The target is thiamine diphosphokinase from Chloroflexota, an enzyme that converts thiamine to thiamine diphosphate.

Target sequence, possibly one domain of the protein: MDCLIFANGELYDGEAVQTAIRRHQAAPTESRLVICADGGLRHALEVQVTPDLIIGDMDSVDFSNLETEKRAGAEIRVYPSAKEETDLELCLLAAAEHNCQQITILGAVGGRLDQTLSNIYLLALPVLKGREVRLVSGRETSWLAFPGESLIKGAPGDTISLIPLASSVVGILTEGLHYPLRGETLHVGPARGVSNVLDVSEARLWFGSGLLLIVHTLGRA

The site centres on a strand with backbone available for pairing, flanked by loops and helices rich in charged residues. The binder is a nanobody that reaches it with all three binding loops, CDR1, CDR2 and CDR3.

Starting nanobody: EVQLVESGGGVVQPGRSLRLSCAASGFTLIKHTLHWVRQAPGKGLEWIGYIGYSSNTEYNPSLKSLVTISRDDSTNTLYLQMNSLRAEDTAIYYCAKGDIIYPGEIRLEYLAYWGKGTLVTVSS

Structure prediction before any mutation:
């Protein structure tokens, strides 16, 4: 199952967003799922994507749009506003319950900084482990790498930022990046891994411990 | 447009089994929760059970040993298998879909789309 999630932040359209939507829509209807987090429905409508699920407390959703989508077969999942989980967190749990192995999140960046940071940290949600989960905005795609090998596919000249999340990344070794890392530690705080560059179409990296946020920008950032 | 069409009803002897079908159109079954509900003559609606999008099932405790809900995703069809049928199982059987879900709750008033039903008569 291929999942596309529209979060309730800002949708910064761009090449990475358009490519992600096209890739999702190339899958057969029965093999793809569209989930909107509350008012994220507005983003799905703007890019003409029909939701299967709309999840949240419905406080920021246009009533006439909800009625239209219900008639088209959408399911509305109503949670109380005083819940522990965010609407995006609930959408990610629902995607996992639907056996989604590929998950793309749009509209999760921008607006409030606290919500943007929370959305980035949701990539570490335990239920997502072993799934391909990507946060996409404008020309940027973000995901978490875990200890071991990771591949970065793109074009020579693309910007790659390597950002330790929550703890230092120990023993990081890279191939195919313009500023190679040679088994050192990326510490939380210093910007050492930021604004690296792809030299080749496929770079490789390894590390021994930690959690690494990878941000890929199409072209030079 | 959401549509549900039940079939497979008829007259059946006590102790026999019967499988009902529900053909769905206007949505993809695997993405949603689907319900079976019945109404015996002169009685109210009785919820039988549902099948969720992870293939999880929940049943009315009074019917749990007698029924099985399944689906065929390739034909977009929901099934109700009924075993060891009794005279009190005589009813009109409906498949239904909600458009609003409050997780953790089963409320028949939230089932927005219903089929026309199929009559099952258990008689010797």
């Amino acid at each position: 199952m291929d999942c596309l999630i529209f979060a309730n932040g800002e949708l910064y359209d761009g090449e990475a967003v358009q490519t992600a939507i096209r890739r999702h829509q190339a899958a057969p209807t029965e093999s793809r799922l569209v989930i909107c987090a509350d008012g994220g429905l507005r983003h799905a409508l703007e890019v003409q994507v029909t939701p299967d699920l709309i999840i949240g407390d419905m406080d920021s959703v246009d009533f006439s749009n909800l009625e239209t989508e219900k008639r088209a077969g959408a399911e509305i999942r109503v949670y109380p506003s005083a819940k522990e989980e965010t609407d995006l967190e609930l959408c990610l749990l629902a995607a996992a319950e639907h056996n989604c192995q590929q998950i793309t999140i749009l509209g999760a960046v921008g607006g409030r900084l606290d919500q943007t940071l929370s959305n980035i940290y949701l990539l570490a949600l335990p239920v997502l482990k072993g799934r391909e989960v990507r946060l996409v905005s404008g020309r940027e795609t973000s995901w978490l790498a875990f200890p071991g090998e990771s591949l970065i596919k793109g074009a020579p000249g693309d910007t790659i930022s390597l950002i330790p999340l929550a703890s230092s990344v120990v023993g990081i070794l890279t191939e195919g990046l313009h500023y190679p890392l040679r088994g050192e530690t990326l510490h939380v705080g210093p910007a050492r891994g930021v604004s690296n560059v792809l030299d080749v179409s496929e770079a490789r990296l390894w590390f021994g411990s930690g959690l690494l946020l990878i941000v890929h920008t199409l072209g030079r950032a | 447009e959401v549509q549900l069409v039940e079939s497979g009803g008829g007259v059946v002897q006590p102790g026999r089994s019967l499988r009902l079908s529900c053909a769905a159109s206007g949505f993809t079954l695997i993405k949603h929760t689907l319900h079976w509900v019945r109404q015996a003559p002169g009685k109210g609606l009785e919820w039988i059970g549902y099948i969720g999008y992870s293939s999880n099932t929940e049943y009315n405790p009074s019917l749990k040993s007698l029924v099985t809900i399944s689906r065929d995703d390739s034909t977009n069809t929901l099934y109700l298998q009924m075993n060891s049928l009794r005279a009190e199982d005589t009813a009109i059987y409906y498949c239904a879909k909600g458009d609003i879900i409050y997780p953790g709750e089963i409320r028949l008033e939230y089932l927005a789309y219903w089929g026309k039903g199929t009559l099952v008569t258990v008689s010797s």

Residues are numbered sequentially along each chain, without an antibody numbering scheme. Every structure and outcome here is computed rather than measured. Each variant is made from the best design so far and compared with it.

Problem: What happens when the nanobody takes G26I in CDR1, Y53T in CDR2, and Y102F and Y113Q in CDR3?

Solution: The variant underperforms badly in silico and is dropped. Originally, binder Tyr53 hydrogen-bonds to target Arg77 and Glu97, Tyr102 rests on target Val78, Tyr113 bonds to the backbone of target Lys70, and Gly26 grazes target Ala72. The variant cannot be placed reliably, and no single change can be blamed.

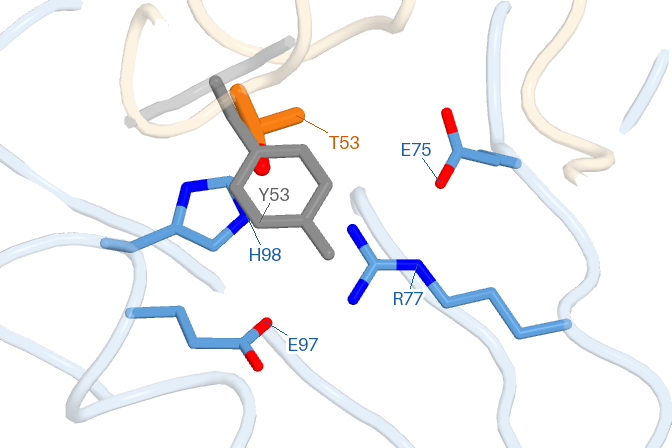
Y53T laid onto the earlier pose, with the old side chain gray, the new one orange, and target Glu75, Arg77, Glu97 and His98 blue. Only one of the repeated predictions is pictured each time, with dashes for its possible hydrogen bonds; the text goes by what most predictions agree on, which may be fewer bonds.

Problem: How does K97L, at the base of CDR3, fare alone?

Solution: Predicted affinity is far lower, so lysine stays. Binder Lys97 donates a hydrogen bond to the backbone of target Gly73. Leucine's side chain has no donor, which may be why no dependable complex emerges.

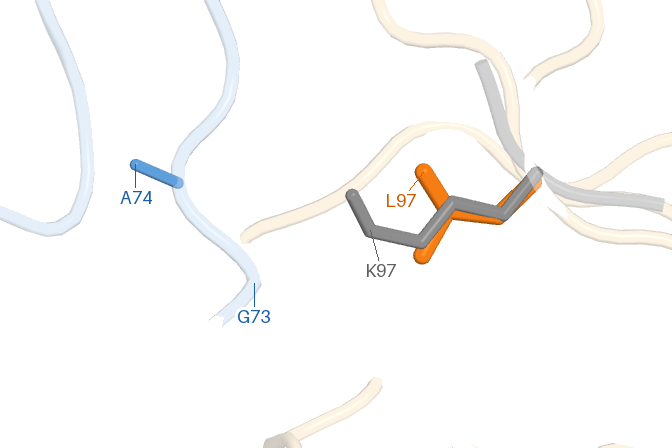
K97L overlaid on the earlier pose, beside target Gly73 and Ala74.

Problem: What does I101D do in CDR3?

Solution: The calculation strongly disfavors it. Binder Ile101 lies against target Glu75 while its backbone pairs with target Ile76 and Val78. The variant has no trustworthy pose, but aspartate would probably bring a negative charge beside that glutamate and disturb the pairing. Isoleucine is kept.

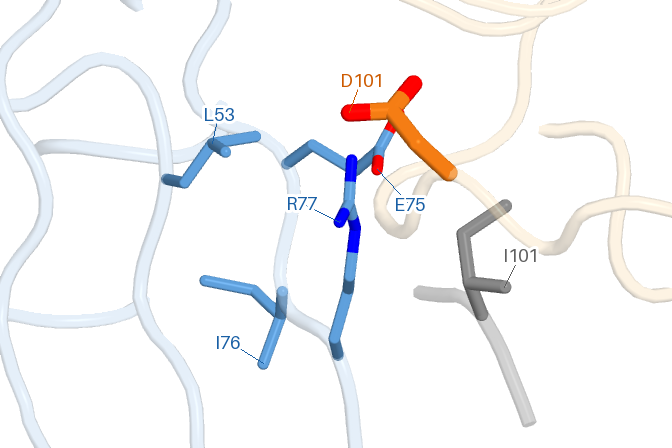
I101D laid onto the earlier pose, with target Leu53, Glu75, Ile76 and Arg77.

Problem: Further along CDR3, what is the effect of P103M?

Solution: It underperforms in silico and is set aside. Binder Pro103 sits against target Tyr79, whereas methionine's placement is uncertain. Proline packs well on aromatic rings and stiffens a loop, and either property could matter here.

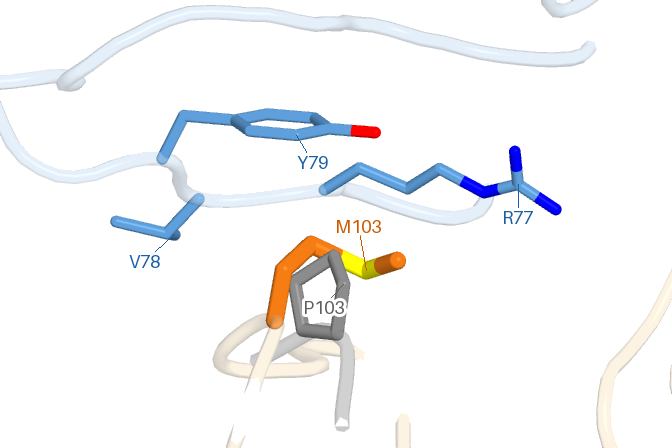
P103M near target Arg77, Val78 and Tyr79.

Problem: What follows from pairing S54K in CDR2 with I101T in CDR3?

Solution: Predicted affinity falls sharply, and the starting design stands. Binder Ser54 only brushes target Glu97, and although lysine might complement that acid, the variant finds no convincing position. Threonine offers less nonpolar surface than Ile101 along the target strand, a possible cost that this pair does not isolate.

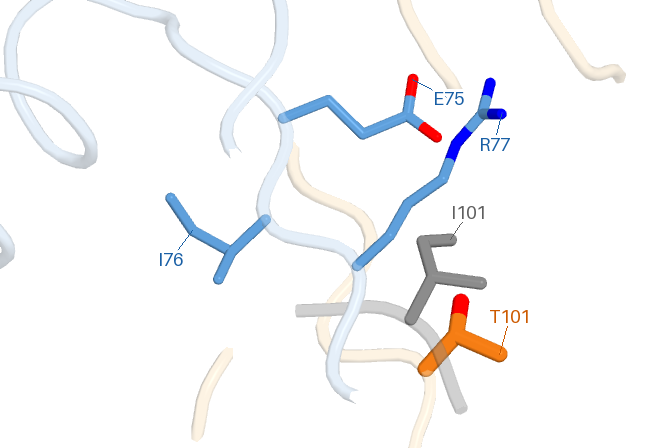
I101T beside target Glu75, Ile76 and Arg77.

Problem: How does the design respond to H32F in CDR1?

Solution: This variant outperforms the start in silico and becomes the best design so far. Binder His32 hydrogen-bonds to the backbone of target Gly73, while Phe32 instead packs against target Asp52, Leu53 and Glu75. Binder Lys31 also gains a backbone hydrogen bond to target His98. Covering the leucine and the carbon portions of the acids appears to be worth more than the old polar contact.

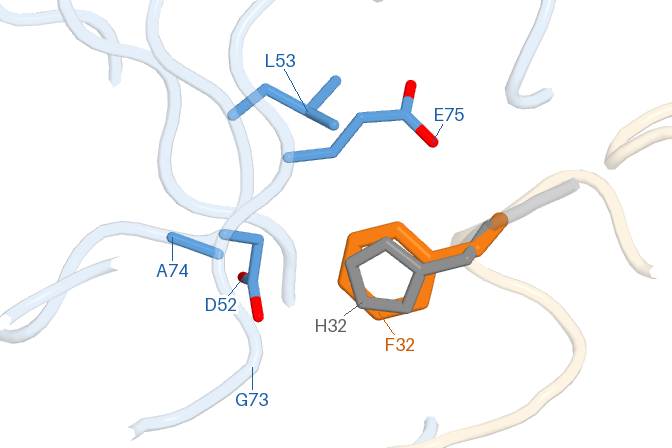
H32F among target Asp52, Leu53, Gly73 and Glu75.

Problem: What about T28I in CDR1 with L111F in CDR3?

Solution: The pair is disfavored by the calculation and discarded. Binder residue 28 touches target Glu30 either way, and residue 111 has no lasting contact in either form. New hydrogen bonds even appear, from binder Thr33 to target Glu75 and from binder Tyr113 to target Arg71, so the contacts do not explain the decline.

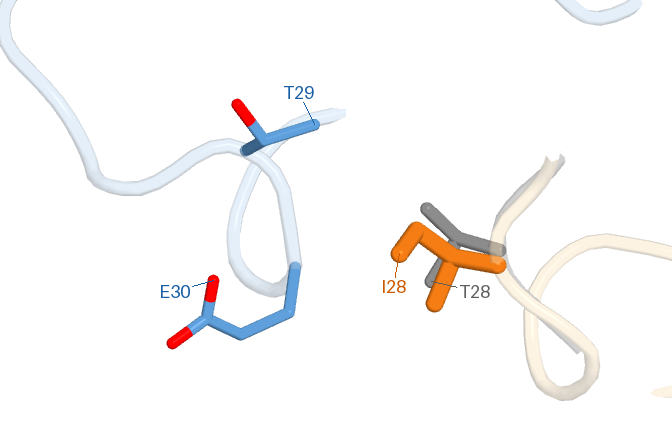
T28I next to target Thr29 and Glu30.

Problem: How does S54G in CDR2 combine with D99A, I101F and A112G in CDR3?

Solution: Predicted affinity is much lower, and this set is not kept. Beforehand, binder Asp99 leans on target Lys70 and, like Ile101, pairs with the target strand. Binder Ser54 is marginal to the interface, and Ala112 makes no persistent contact. With no reliable model of the new complex, the loss cannot be traced to one change.

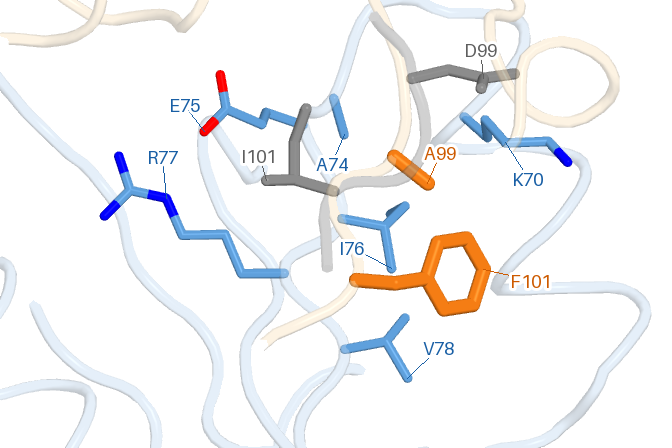
I101F and D99A with target Lys70 and the stretch from Ala74 to Val78.

Problem: What does adding a methyl group through G98A in CDR3 do?

Solution: The calculation favors it, and Ala98 is carried forward. Neither glycine nor alanine holds a contact with the target, so the interface offers no direct explanation. Alanine restricts the backbone more and may steady the loop just before its strand-pairing segment.

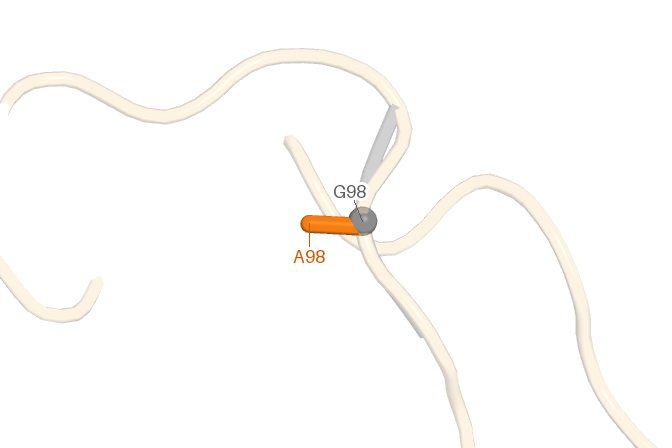
G98A, with no target residue close enough to draw.

Problem: What is the result of D99P with Y102N, both in CDR3?

Solution: The variant underperforms by a wide margin in silico and is dropped. Binder Asp99 has a salt bridge to target Lys70 and a backbone bond to target Ile76, while Tyr102 covers target Val78. Proline lacks an amide hydrogen and could distort the pairing, and asparagine is a poor partner for valine. Both remain inferences, since the new pose is unresolved.

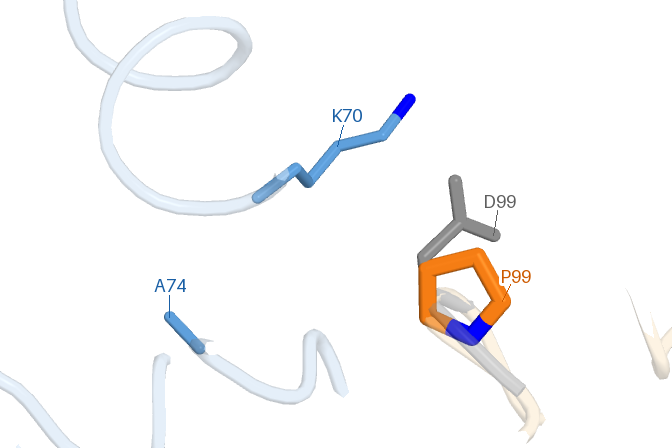
D99P near target Lys70 and Ala74.

Problem: How do the CDR3 changes I101L and Y113N fare together?

Solution: Predicted affinity is lower, so neither stays. Binder Leu101 keeps the backbone pairing and the contact with target Arg77, but loses isoleucine's contact with target Glu75. The shorter Asn113 no longer reaches the backbone of target Lys70, and binder Asp99 loses its salt bridge to that lysine. These losses may outweigh a new contact between binder Ile30 and target Met1.

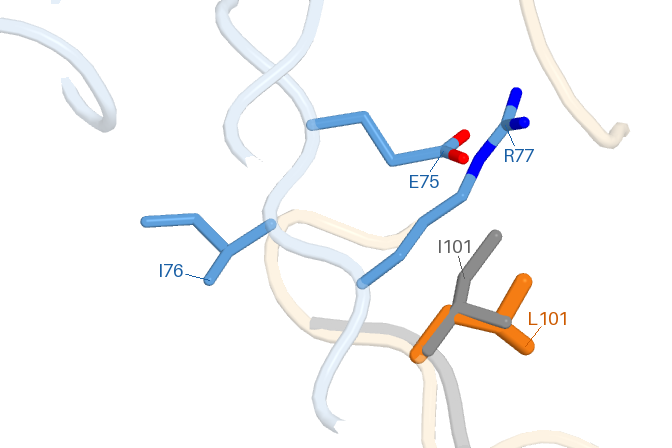
I101L beside target Glu75, Ile76 and Arg77.

Problem: What happens with Y53A in CDR2 and D99S in CDR3?

Solution: Together they outperform the best design so far in silico, and both are adopted. Binder Ala53 gives up tyrosine's contacts with target Arg77 and Glu97 but still touches target His98. Binder Ser99 loses the salt bridge, yet stays against target Lys70 and paired with target Ile76. Meanwhile, binder Thr33 gains backbone and side-chain hydrogen bonds to target Glu75, and binder Tyr113 bonds to the backbone of target Arg71. Smaller side chains may let the loops settle differently, though neither change can be credited alone.

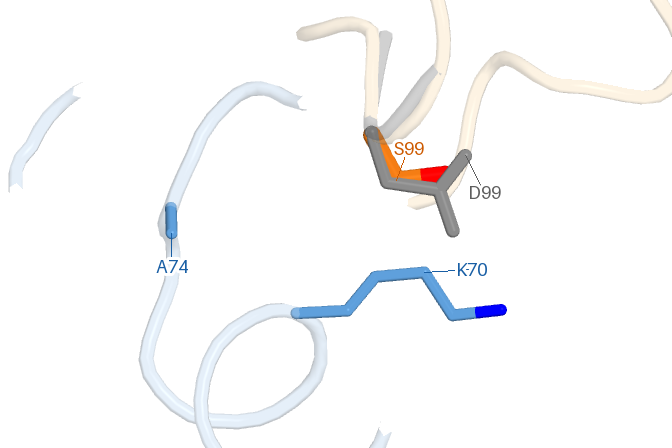
D99S near target Lys70 and Ala74.

Problem: What do I100F and Y102H do in CDR3?

Solution: They are strongly disfavored by the calculation and left behind. Binder residue 100 still meets target Lys70 and Ile76, residue 102 still meets target Val78, and Ile101 gains a contact with target Arg77. The contacts therefore do not account for the drop. Phenylalanine's bulk or histidine's polarity might fit these aliphatic surfaces poorly.

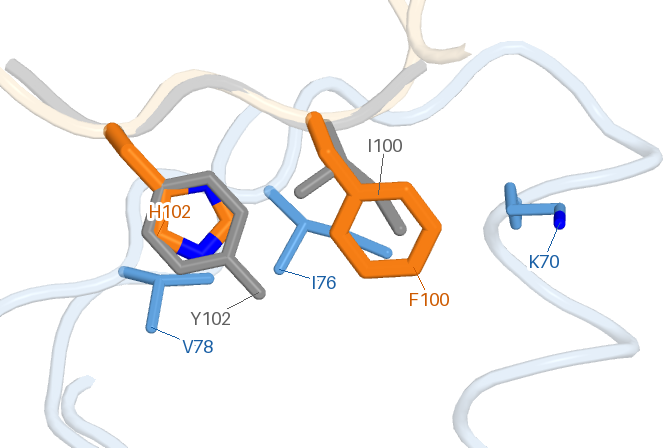
I100F and Y102H with target Lys70, Ile76 and Val78.

Problem: How does S54G in CDR2 fare alongside I101F, Y102I and Y110N in CDR3?

Solution: Predicted affinity is higher, making this the best design so far. Binder Gly54 trades serine's packing against target Glu97 for a bond between their backbones, perhaps through glycine's flexibility, and Ala53 now touches that glutamate too. Binder Phe101 keeps the strand pairing and spans target Arg77 as well as Glu75, as a broad ring can. Binder Ile102 takes over the contact with target Val78, residue 110 still has no stable contact, and Tyr113 loses its bond to target Lys70.

The credit belongs to the set. S54G and I101F also appear in an earlier, strongly disfavored variant, which suggests that D99A, A112G or the different surrounding sequence lies behind that result.

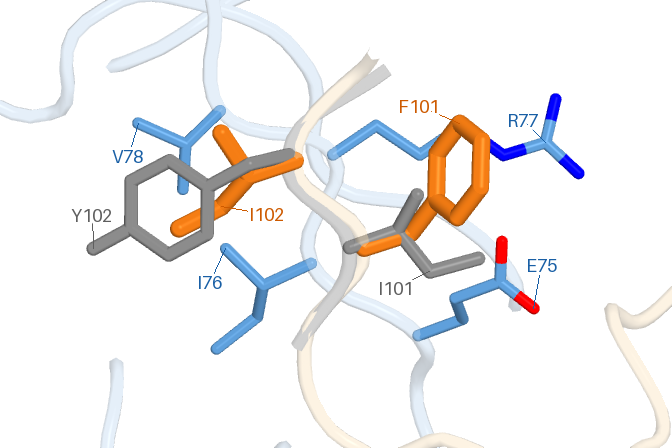
I101F and Y102I along target Glu75, Ile76, Arg77 and Val78.

Problem: What does K97L do in this altered CDR3?

Solution: Once again it underperforms severely in silico, and lysine is retained. Binder Lys97 still bonds to the backbone of target Gly73, and the leucine variant again lacks a credible pose. The same result in two backgrounds suggests a need for this lysine, through that bond or through support of the loop.

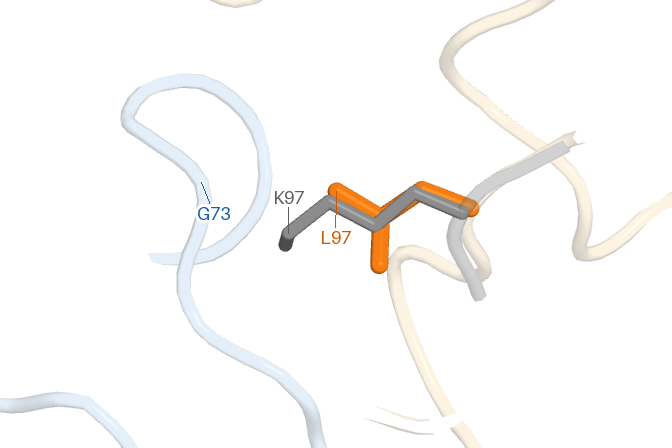
K97L overlaid on the earlier pose, next to target Gly73.

Problem: What comes of I30E and K31R in CDR1, A53P in CDR2 and P103V in CDR3?

Solution: The calculation heavily disfavors the set, and none is kept. Beforehand, binder Ile30 touches target Met1, Ala53 meets target Glu97 and His98, and Pro103 rests on target Tyr79. Binder Lys31 bonds to the backbones of target Thr29 and Arg32 and forms a salt bridge with target Asp52. Arginine keeps the charge but may not match that geometry. With the new pose uncertain, any of the changes could be responsible.

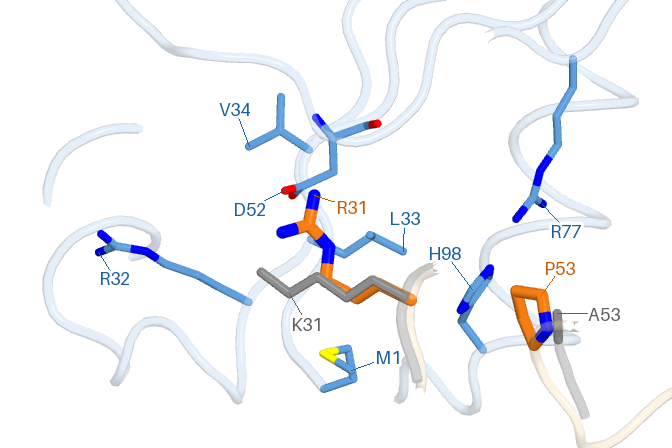
K31R and A53P laid onto the earlier pose, with target Arg32, Leu33, Asp52, Arg77 and His98.

The overall best design carries H32F, Y53A, S54G, G98A, D99S, I101F, Y102I and Y110N. It far outperforms the start in silico, and its interface is predicted with confidence.

Final nanobody: EVQLVESGGGVVQPGRSLRLSCAASGFTLIKFTLHWVRQAPGKGLEWIGYIGAGSNTEYNPSLKSLVTISRDDSTNTLYLQMNSLRAEDTAIYYCAKASIFIPGEIRLENLAYWGKGTLVTVSS

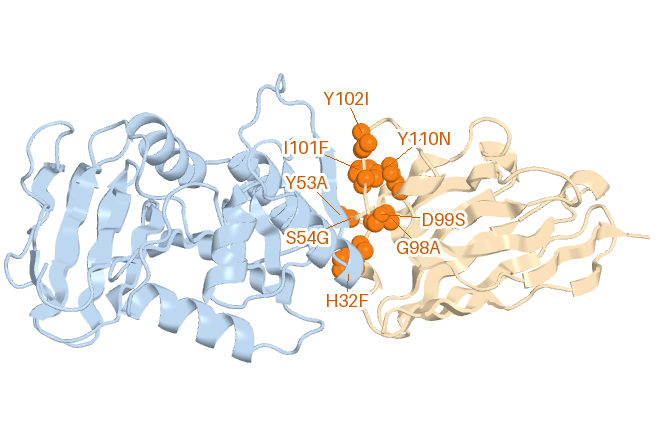
The whole final complex, with the target pale blue, the binder pale orange and the side chains that differ from the start as orange spheres.

The predictions favor a binder whose CDR3 pairs with the target strand, joining the backbones of binder residues 99 and 101 to target Ile76 and Val78. Serine serves at binder position 99, so a salt bridge there appears optional. A nonpolar run follows in the binder: Ile100 on target Lys70, Phe101 across target Glu75 and Arg77, Ile102 on target Val78, and Pro103 on target Tyr79.

Single changes give the clearest support for binder Lys97, Ala98 and Pro103, and for a nonpolar ring at position 32 against target Leu53. The favored model also keeps binder Lys31 by target Asp52, Thr33 bonded to target Glu75, and Tyr113 reaching the backbone of target Arg71. Small residues at binder positions 53 and 54 suit target Glu97 and His98, though that evidence comes from combined changes.

In the binder, the predictions argue against leucine at 97, an acid at 101 and methionine at 103. Less certainly, because they appear only in combinations, they also disfavor proline at 99, a bulky ring at 100, asparagine or histidine at 102, and shorter side chains at 113.